# Substitutions in a minibinder against an Amycolatopsis protein

The target is a pyridoxamine 5'-phosphate oxidase N-terminal domain-containing protein from Amycolatopsis.

Target sequence: MSGIELSQDVTDRLGKEAVAWLVTVNAKGQPQASPVWYLWHGGALWVQSQPDVGKTRNIGTNPKVAFHLDGDGRGGGIVSIDATAELGGTPSEGYREAYAAKYEHLITGALKTTVEGFFDDYSVPIAITPARVRAW

Starting minibinder: LLDELERLLNEFEAIPEDDLAGRNVYALRIFKVFDEIILAELAAGISSGSGRSSYEQSVYRRAVRVMKRYVI

In silico complex, binder last:
């Protein structure tokens, strides 16, 4: 909703790169970084999660997250995003089609399921609204 | 690529289950190699599951398990 605008260079990378790191904070205040699939859509980053896992529990108690692309391994290619996360948001129209366009080769080719079956399994959308972006 | 995927899986499995940070790093490496394999098969026109030996299928099943638990 009241997210910031991202540059074309950043949005191009978000459309192209398959995995990012999502950092959530657990109940003891410990940041935990985990790899996620994601989609930039309708002004938010969306992660599809299974219910009742570490990241959903962490977000349920602390909505402050960080989202970070993998970089180039040499300190460049950085996209670092401070954000807030909300469980169970409603993506705008065209979301499932866009998500499938990004990941269908893995959903059907690796997971051996349909796009519908994937969303039935990874049924919890997480809406991540950027507050600050650093990229270089 | 299949040999590299199996090597990464073996190393992943040697990481203690309570070393989540270590497991997450290897899970990402496993995902990247497996993604390359799937993209190469798609480019070559190979349908999923077609022509795979039982050994290849067992390695891929291990990789899928890691992806489902640690990456998605």
């Amino acid at each position: 909703m009241s997210g910031i605008e991202l540059s074309q260079d950043v949005t191009d990378r978000l459309g192209k790169e398959a995995v990012a790191w999502l950092v959530t904070v657990n109940a003891k205040g410990q940041p935990q970084a985990s790899p996620v699939w994601y989609l930039w859509h309708g002004g938010a980053l969306w992660v599809q999660s299974q219910p009742d896992v570490g990241k959903t529990r962490n977000i349920g108690t602390n909505p402050k997250v960080a989202f970070h692309l993998d970089g180039d391994g040499r300190g460049g290619g950085i996209v670092s995003i401070d954000a807030t996360a909300e469980l169970g948001g409603t993506p705008s129209e065209g979301y499932r089609e866009a998500y499938a366009a990004k990941y269908e080769h893995l959903i059907t080719g690796a997971l051996k399921t349909t796009v519908e079956g994937f969303f039935d399994d990874y049924s919890v959308p997480i809406a991540i609204t950027p507050a600050r972006v650093r990229a270089w | 690529l299949l040999d590299e995927l199996e090597r990464l899986l073996n190393e992943f499995e040697a990481i203690p289950e309570d070393d989540l940070a270590g497991r997450n790093v290897y899970a990402l490496r496993i995902f990247k190699v497996f993604d390359e394999i799937i993209l190469a098969e798609l480019a070559a026109g190979i349908s999923s599951g077609s022509g795979r030996s039982s050994y290849e299928q067992s390695v891929y099943r291990r990789a899928v398990r890691v992806m489902k638990r640690y990456v998605i």

Every structure and outcome described here comes from computational prediction and assessment of the binding interface, not from measurement.

## 1. D35G + G49L + R52F

D35G + G49L + R52F is predicted to destabilize the complex, so the starting design remains the running best. In that design, D35 on binder helix 2 hydrogen-bonds to target H105 and rests against target L106, while binder loop residues G49 and R52 lie near target K112. The candidate cannot be placed reliably on the target. Glycine removes the hydrogen-bonding side chain and may loosen the helix, but its share of the blame is unknown.

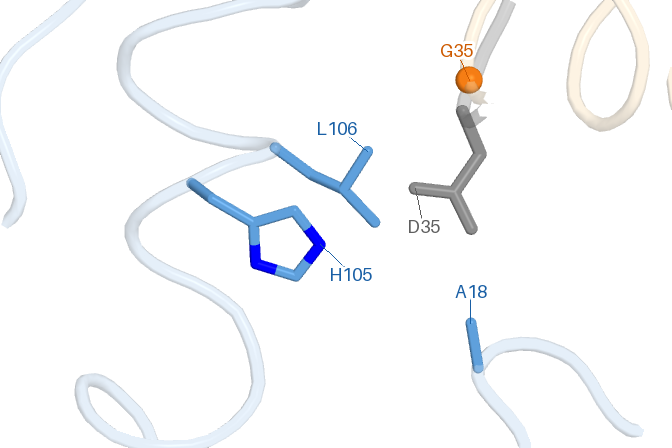
D35G is shown with the old side chain in gray, the new residue in orange, and target A18, H105 and L106 in blue. The close-ups each come from a single predicted structure, whose polar contacts are dashed; some don't hold up in repeat predictions, and the text doesn't count them.

## 2. F34W + G49D

F34W + G49D leaves predicted stability essentially unchanged and is not kept. On binder helix 2, tryptophan lies against target A110 just as phenylalanine does, so the larger ring finds no additional partner. In the binder loop, D49 only grazes target K112, like the glycine it replaces. Opposite charges are now neighbors, yet no salt bridge forms.

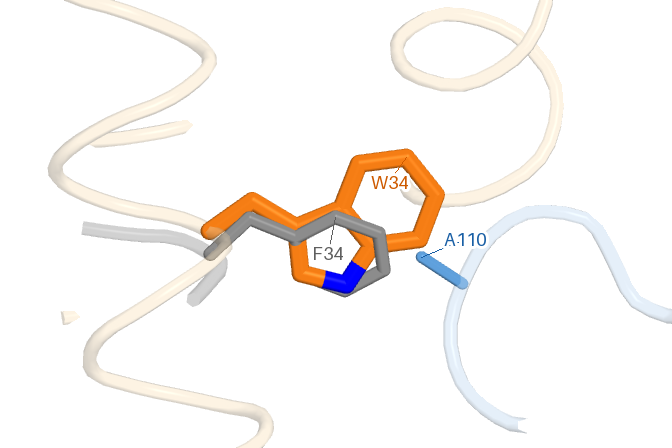
F34W is shown beside target A110.

## 3. V25I

V25I has no appreciable predicted effect on the complex, and the running best stands. Either side chain at this helix 2 position merely brushes target W21. Binder L28 picks up a contact with target P35, with no evident benefit. Position 25 seems too peripheral for one extra carbon to matter.

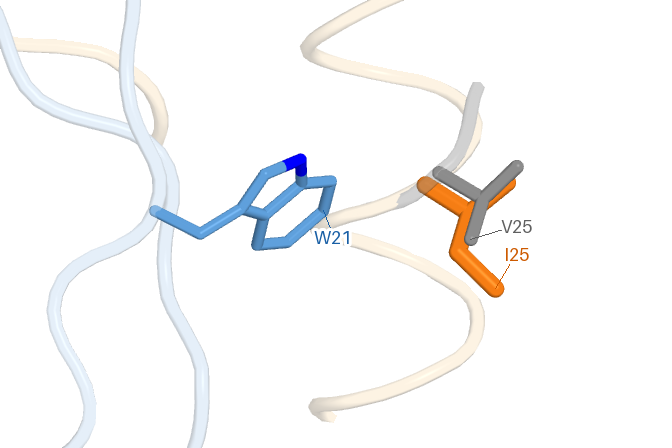
V25I appears next to target W21.

## 4. F34S + S48A

The pair F34S + S48A is predicted to destabilize the complex and is dropped. In the running best, binder F34 covers target A110, and binder loop residue S48 touches target G109 and hydrogen-bonds to target K112. The candidate gives up both a hydrophobic ring and the loop's hydroxyl, and no dependable bound arrangement emerges. Either loss could contribute.

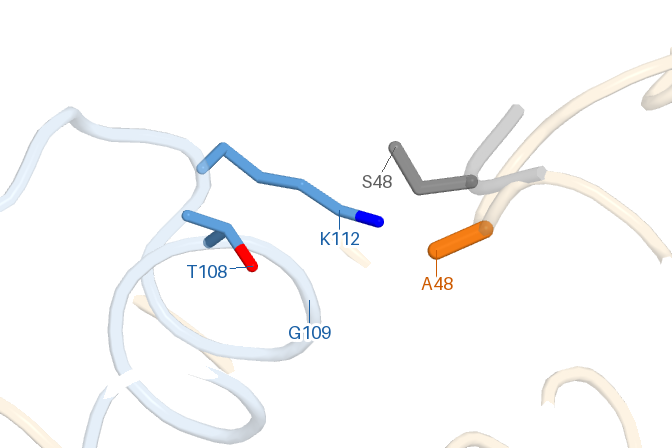
S48A is drawn with target T108, G109 and K112.

## 5. N24H + F31R

With N24H + F31R, the complex is predicted to be destabilized, and neither substitution is retained. Both lie on binder helix 2. N24 hydrogen-bonds to the backbone of target A33 and fits against target W21, S34 and P35. Binder F31 occupies a nonpolar patch formed by target A18, V19, W37 and L106. The candidate's placement is uncertain, but burying arginine's charge in that patch would probably be costly, and histidine may not reproduce asparagine's fit.

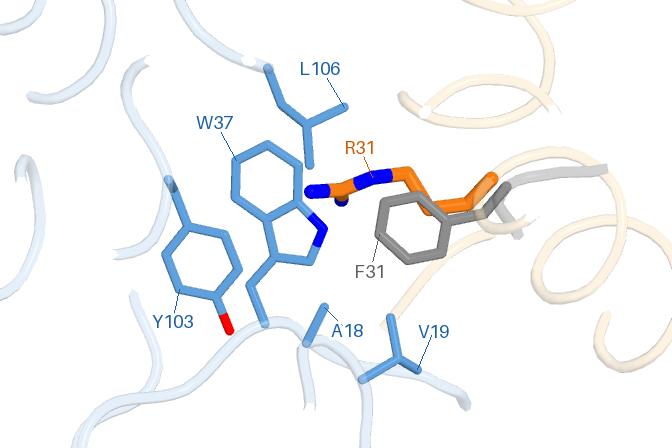
F31R, with the candidate laid onto the earlier design's pose, is shown among target A18, V19, W37, Y103 and L106.

## 6. I38V + K68P

I38V + K68P is predicted to destabilize the complex and is set aside. Binder I38, on helix 2, contacts target H105, G109 and A110. Binder K68, on helix 3, lies against target L111 and hydrogen-bonds through its backbone to target Y122. No trustworthy pose is found for the candidate. Proline distorts helices and is the likelier culprit, since valine only shortens isoleucine by a carbon, but the two are not separated here.

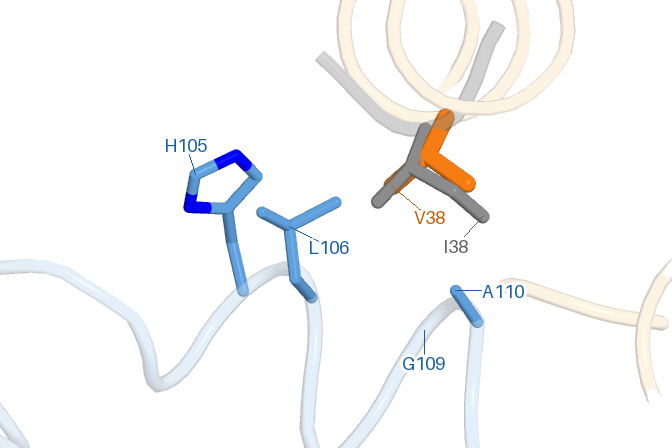
I38V is shown with target H105, L106, G109 and A110.

## 7. F34L + D35E + R52A

F34L + D35E + R52A is predicted neither to stabilize nor to destabilize the complex, and the running best stays. Binder L34 preserves the contact with target A110. Binder E35 still touches target L106 but lacks the hydrogen bond to target H105, while binder A52 removes a positive charge near target K112. Elsewhere, binder V64 meets target L111 and binder L39 leaves target H105. These small gains and losses may cancel.

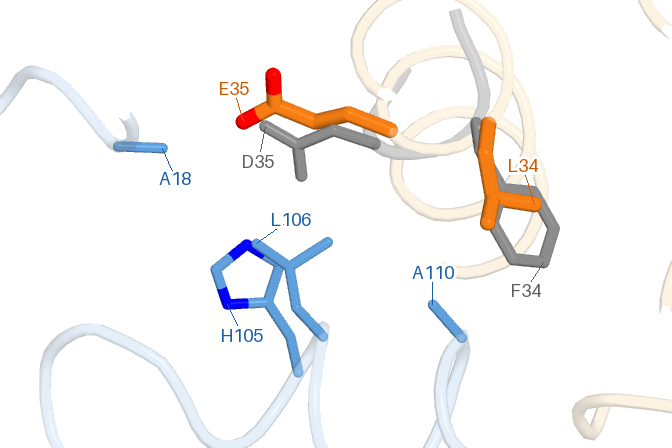
D35E and F34L appear with target A18, H105, L106 and A110.

## 8. F34N

On its own, F34N is predicted to destabilize the complex, so phenylalanine stays. A small polar amide replaces the ring that covers target A110, and the binder no longer has a well-defined position. Tryptophan and leucine occur here in neutral candidates, serine and asparagine in unfavorable ones. The pattern suggests that binder position 34 needs a sizable hydrophobic side chain, though not necessarily an aromatic one.

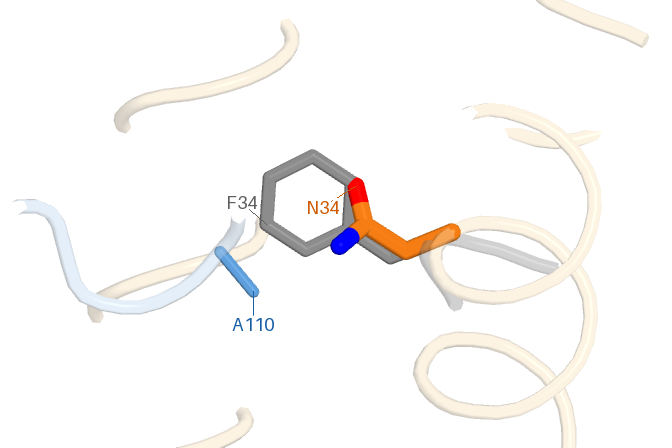
F34N is drawn next to target A110.

## 9. V71M

V71M is predicted to destabilize the complex and is not adopted. At the end of binder helix 3, V71 rests on target P35 and forms a main-chain hydrogen bond with target V36. With methionine, the model cannot settle on a bound arrangement. Compact, β-branched valine may let the two backbones pair more readily than a long, flexible side chain does.

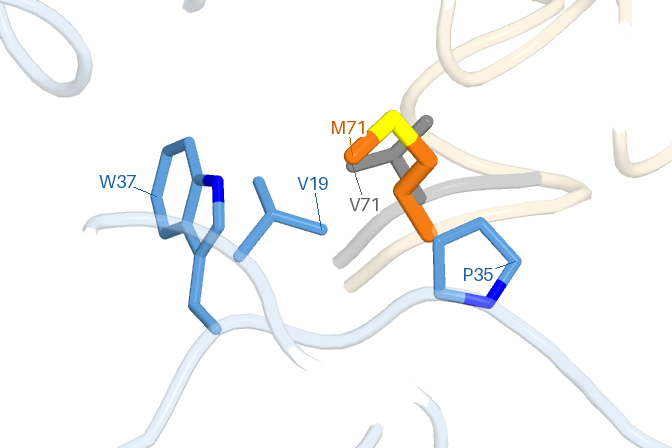
V71M is shown with target V19, P35 and W37.

## 10. L42Y + S47D

L42Y + S47D is predicted to stabilize the complex greatly and becomes the running best. On binder helix 2, L42 scarcely reaches target H105, whereas Y42 lies against target E104 and H105 and hydrogen-bonds to E104. Binder loop position 47 has no persistent target contact before or after. Elsewhere, binder I38 gains target L106, binder M67 gains target W37 and L111, and binder D35 loses target L106.

Tyrosine offers the more visible explanation, with a ring that spans the gap to the target helix and a hydroxyl suited to a carboxylate. Aspartate may also help, since neither substitution is tested alone.

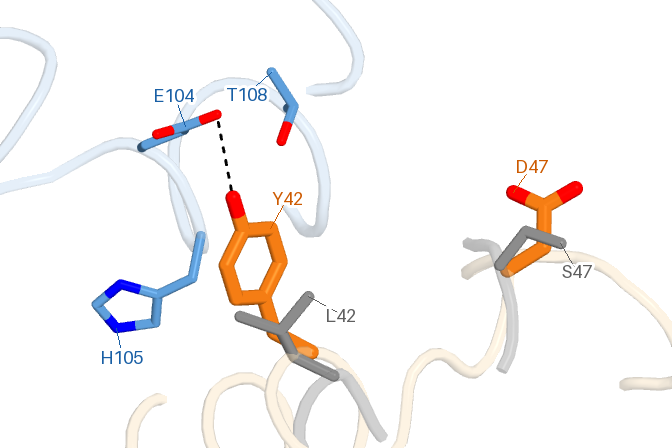
L42Y and S47D are shown with target E104, H105 and T108.

## 11. K68I

Predicted stability falls with K68I, and lysine is retained. Binder I68 still touches target L111, but the backbone hydrogen bond to target Y122 disappears. A plausible reading is that the branched, nonpolar side chain shifts the end of helix 3. A substitution can thus cost a hydrogen bond that the side chain itself never makes.

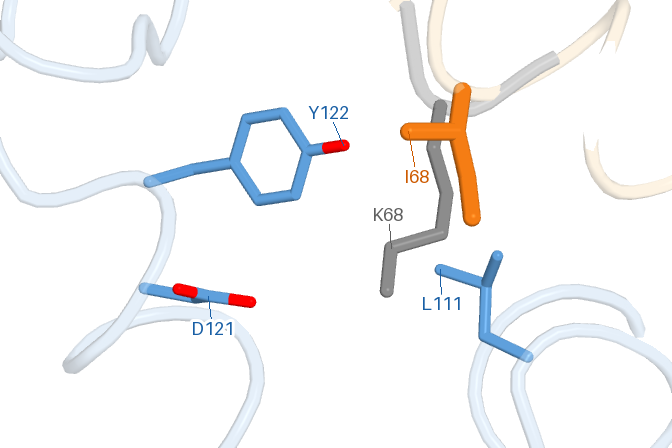
K68I appears beside target L111, D121 and Y122.

## 12. K32Y + V64M + M67W

K32Y + V64M + M67W is predicted to destabilize the complex severely and is discarded. In the running best, K32 on binder helix 2 forms a salt bridge with target D70. On binder helix 3, V64 touches target A110, and M67 touches target W37 and L111. The candidate has no credible placement. It removes the ion pair and may crowd two packed sites, and these effects cannot be disentangled.

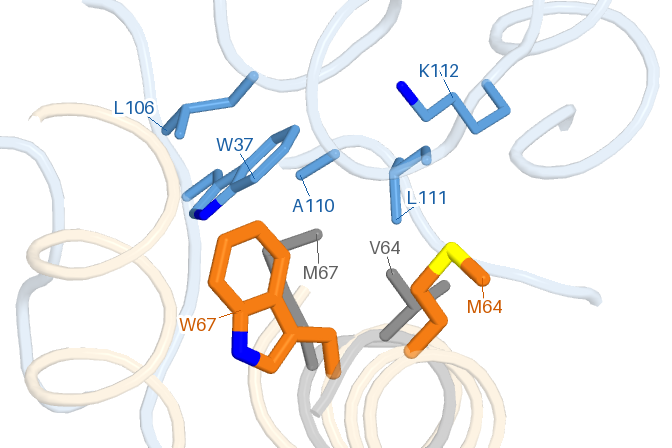
M67W and V64M are drawn with target W37, L106, A110, L111 and K112.

## 13. L28N + D35R + R52A

For L28N + D35R + R52A, the prediction is strong destabilization, leaving the running best unchanged. Before substitution, binder L28 lies on target V19 and W21, binder D35 hydrogen-bonds to target H105, and binder R52 sits near target K112. Afterward, the bound geometry is unresolved. Because R52A also occurs in the neutral candidate 7, suspicion falls mainly on the polar amide facing a hydrophobic surface and on the charge reversal at position 35.

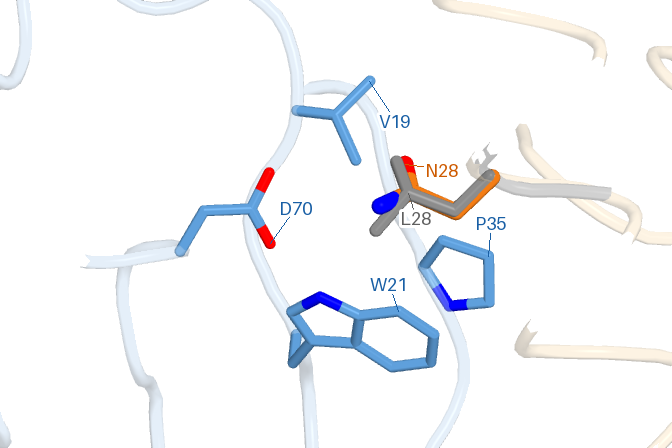
L28N is shown with target V19, W21, P35 and D70.

## 14. L28M + F31H + I72V

L28M + F31H + I72V is predicted to destabilize the complex and is not carried forward. Binder M28 extends its reach to target A20 and P35. Binder H31 keeps target V19 and hydrogen-bonds to target W37, but surrenders the packing against target A18, W37 and L106. At the binder's C-terminus, V72 loses target L111, and the main-chain hydrogen bonds from binder positions 71 and 72 to target V36 and W37 vanish. These losses probably outweigh the added packing.

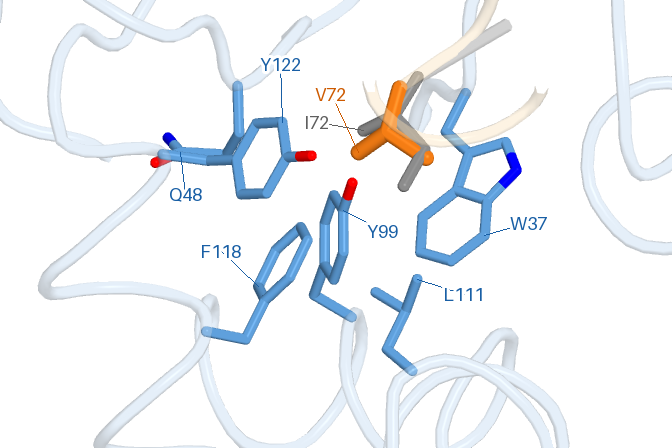
I72V appears among target W37, Q48, Y99, L111, F118 and Y122.

## 15. L20Q + S48G + V71M

L20Q + S48G + V71M is predicted to destabilize the complex sharply, so the running best holds. Binder position 20, on helix 2, has no lasting target contact in either form. Binder G48 loses serine's hydrogen bonds to target G109 and K112. Binder M71 gains packing against target P35 and keeps its main-chain bond to target W37, but loses the one to target V36. The bond between binder K68 and target Y122 also goes. This agrees with V71M alone, and the loosened loop may add to the damage.

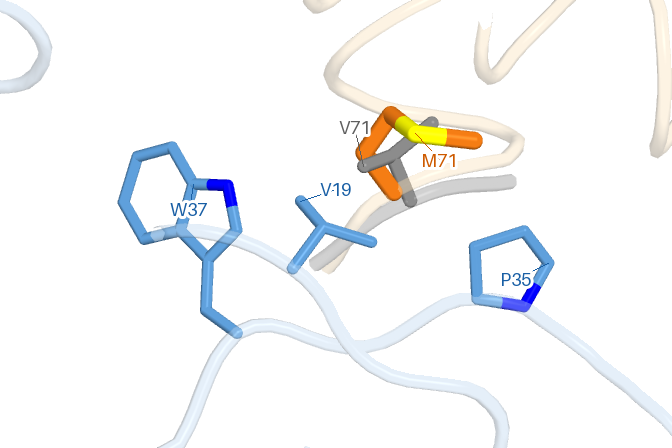
V71M is drawn beside target V19, P35 and W37.

## 16. K68R

K68R makes little difference to predicted stability and is not kept. Binder R68 preserves both the contact with target L111 and the backbone hydrogen bond to target Y122, and adds a salt bridge to target D121. The extra ion pair brings no clear benefit, perhaps because ordering and desolvating the charged groups costs about as much as their attraction returns.

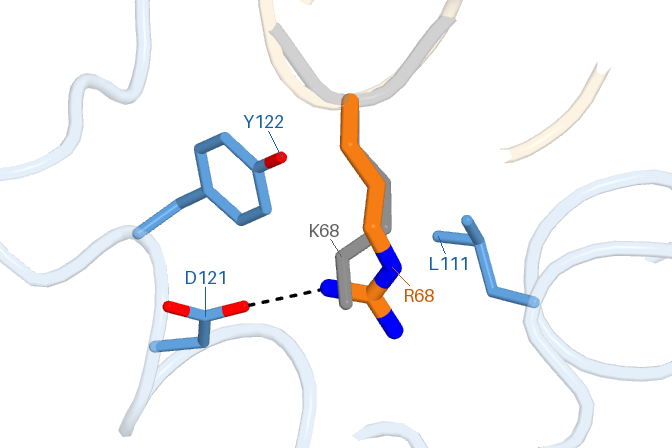
K68R is shown with target L111, D121 and Y122.

## 17. L28F + I38V + V59I

L28F + I38V + V59I is predicted to stabilize the complex, and all three substitutions enter the running best. Where binder L28 contacts target V19 and W21, F28 also spreads over target A20, P35 and D70. Binder V38 keeps target H105, L106 and A110 while releasing G109. Position 59, on binder helix 3, makes no consistent target contact. The broad ring lying across a mostly nonpolar surface is the likeliest source of the gain, although no candidate isolates it.

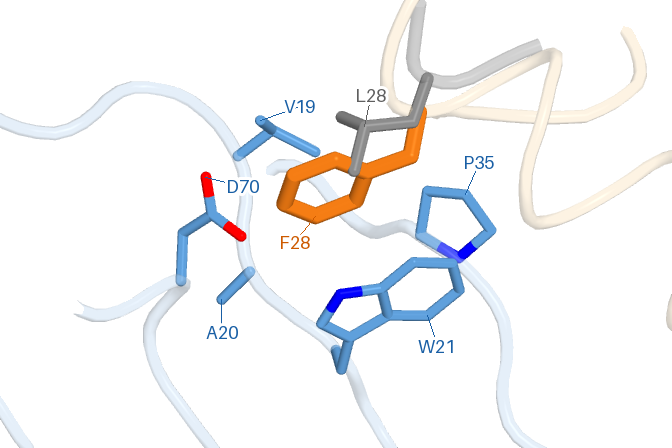
L28F appears with target V19, A20, W21, P35 and D70.

## 18. F31M + K68L

F31M + K68L brings a large predicted destabilization and is rejected. Binder M31 only skims target V19, abandoning the patch that phenylalanine fills between target A18, V19, W37 and L106. Binder L68 keeps target L111 but, like isoleucine, loses the backbone bond to target Y122. Both changes plausibly contribute, which suggests that hydrophobicity alone is insufficient at either position.

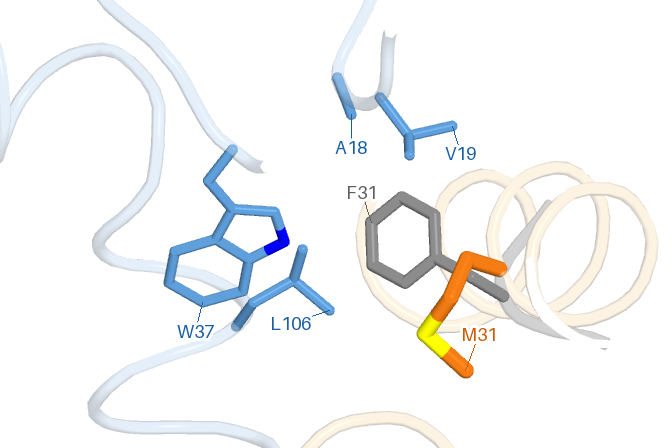
F31M is drawn among target A18, V19, W37 and L106.

## 19. S48V

S48V is predicted to stabilize the complex and is carried forward. In the preceding running best, binder S48 makes only glancing contact with target G109 and K112. Valine settles against target G109 and hydrogen-bonds through its backbone to target K112, and binder Y42 now also reaches target G109. The branched side chain may both add nonpolar contact and steady the loop, which alanine and glycine would do less well.

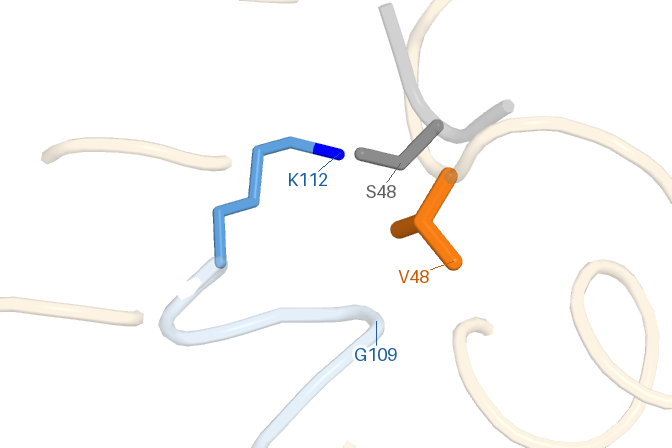
S48V is shown beside target G109 and K112.

## The resulting design

Candidate 19 is the best overall. It carries L28F + I38V + L42Y + S47D + S48V + V59I, and its confidently modelled complex is predicted to be far more stable than the starting one.

Final sequence: LLDELERLLNEFEAIPEDDLAGRNVYAFRIFKVFDEIVLAEYAAGIDVGSGRSSYEQSIYRRAVRVMKRYVI

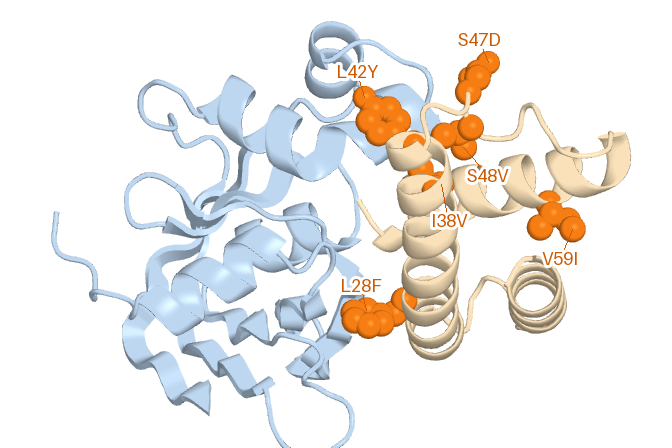
The whole final complex is shown with the target in pale blue, the binder in pale orange, and side chains that differ from the start as orange spheres.

## What the target wants from a binder

The predictions favor a hydrophobic face on binder helix 2. Phenylalanine at position 28 covers target V19, A20, W21 and P35, and phenylalanine at 31 fills the patch around target W37 and L106. Binder position 34 needs nonpolar bulk against target A110, while valine suffices at 38. Polar contacts flank this face: binder N24 with the backbone of target A33, binder K32 with target D70, and binder D35 with target H105. Tyrosine at binder position 42 extends the interface and, in the final model, hydrogen-bonds to target E104 and T108.

In the binder loop, the predictions favor valine at 48, beside D47, which in the final model pairs with target K112. Near the binder's C-terminus, they favor lysine or arginine at 68 and valine at 71, which preserve backbone hydrogen bonds to target Y122, V36 and W37. Binder M67 and I72 supply the nonpolar packing around target W37.

The clearest things to avoid are a small polar residue at binder position 34, isoleucine at 68 and methionine at 71. Combined substitutions also argue, less directly, against replacing binder F31, placing asparagine at 28, or putting glycine or proline into the contacting helices. Extra bulk or an extra salt bridge does not by itself raise predicted stability.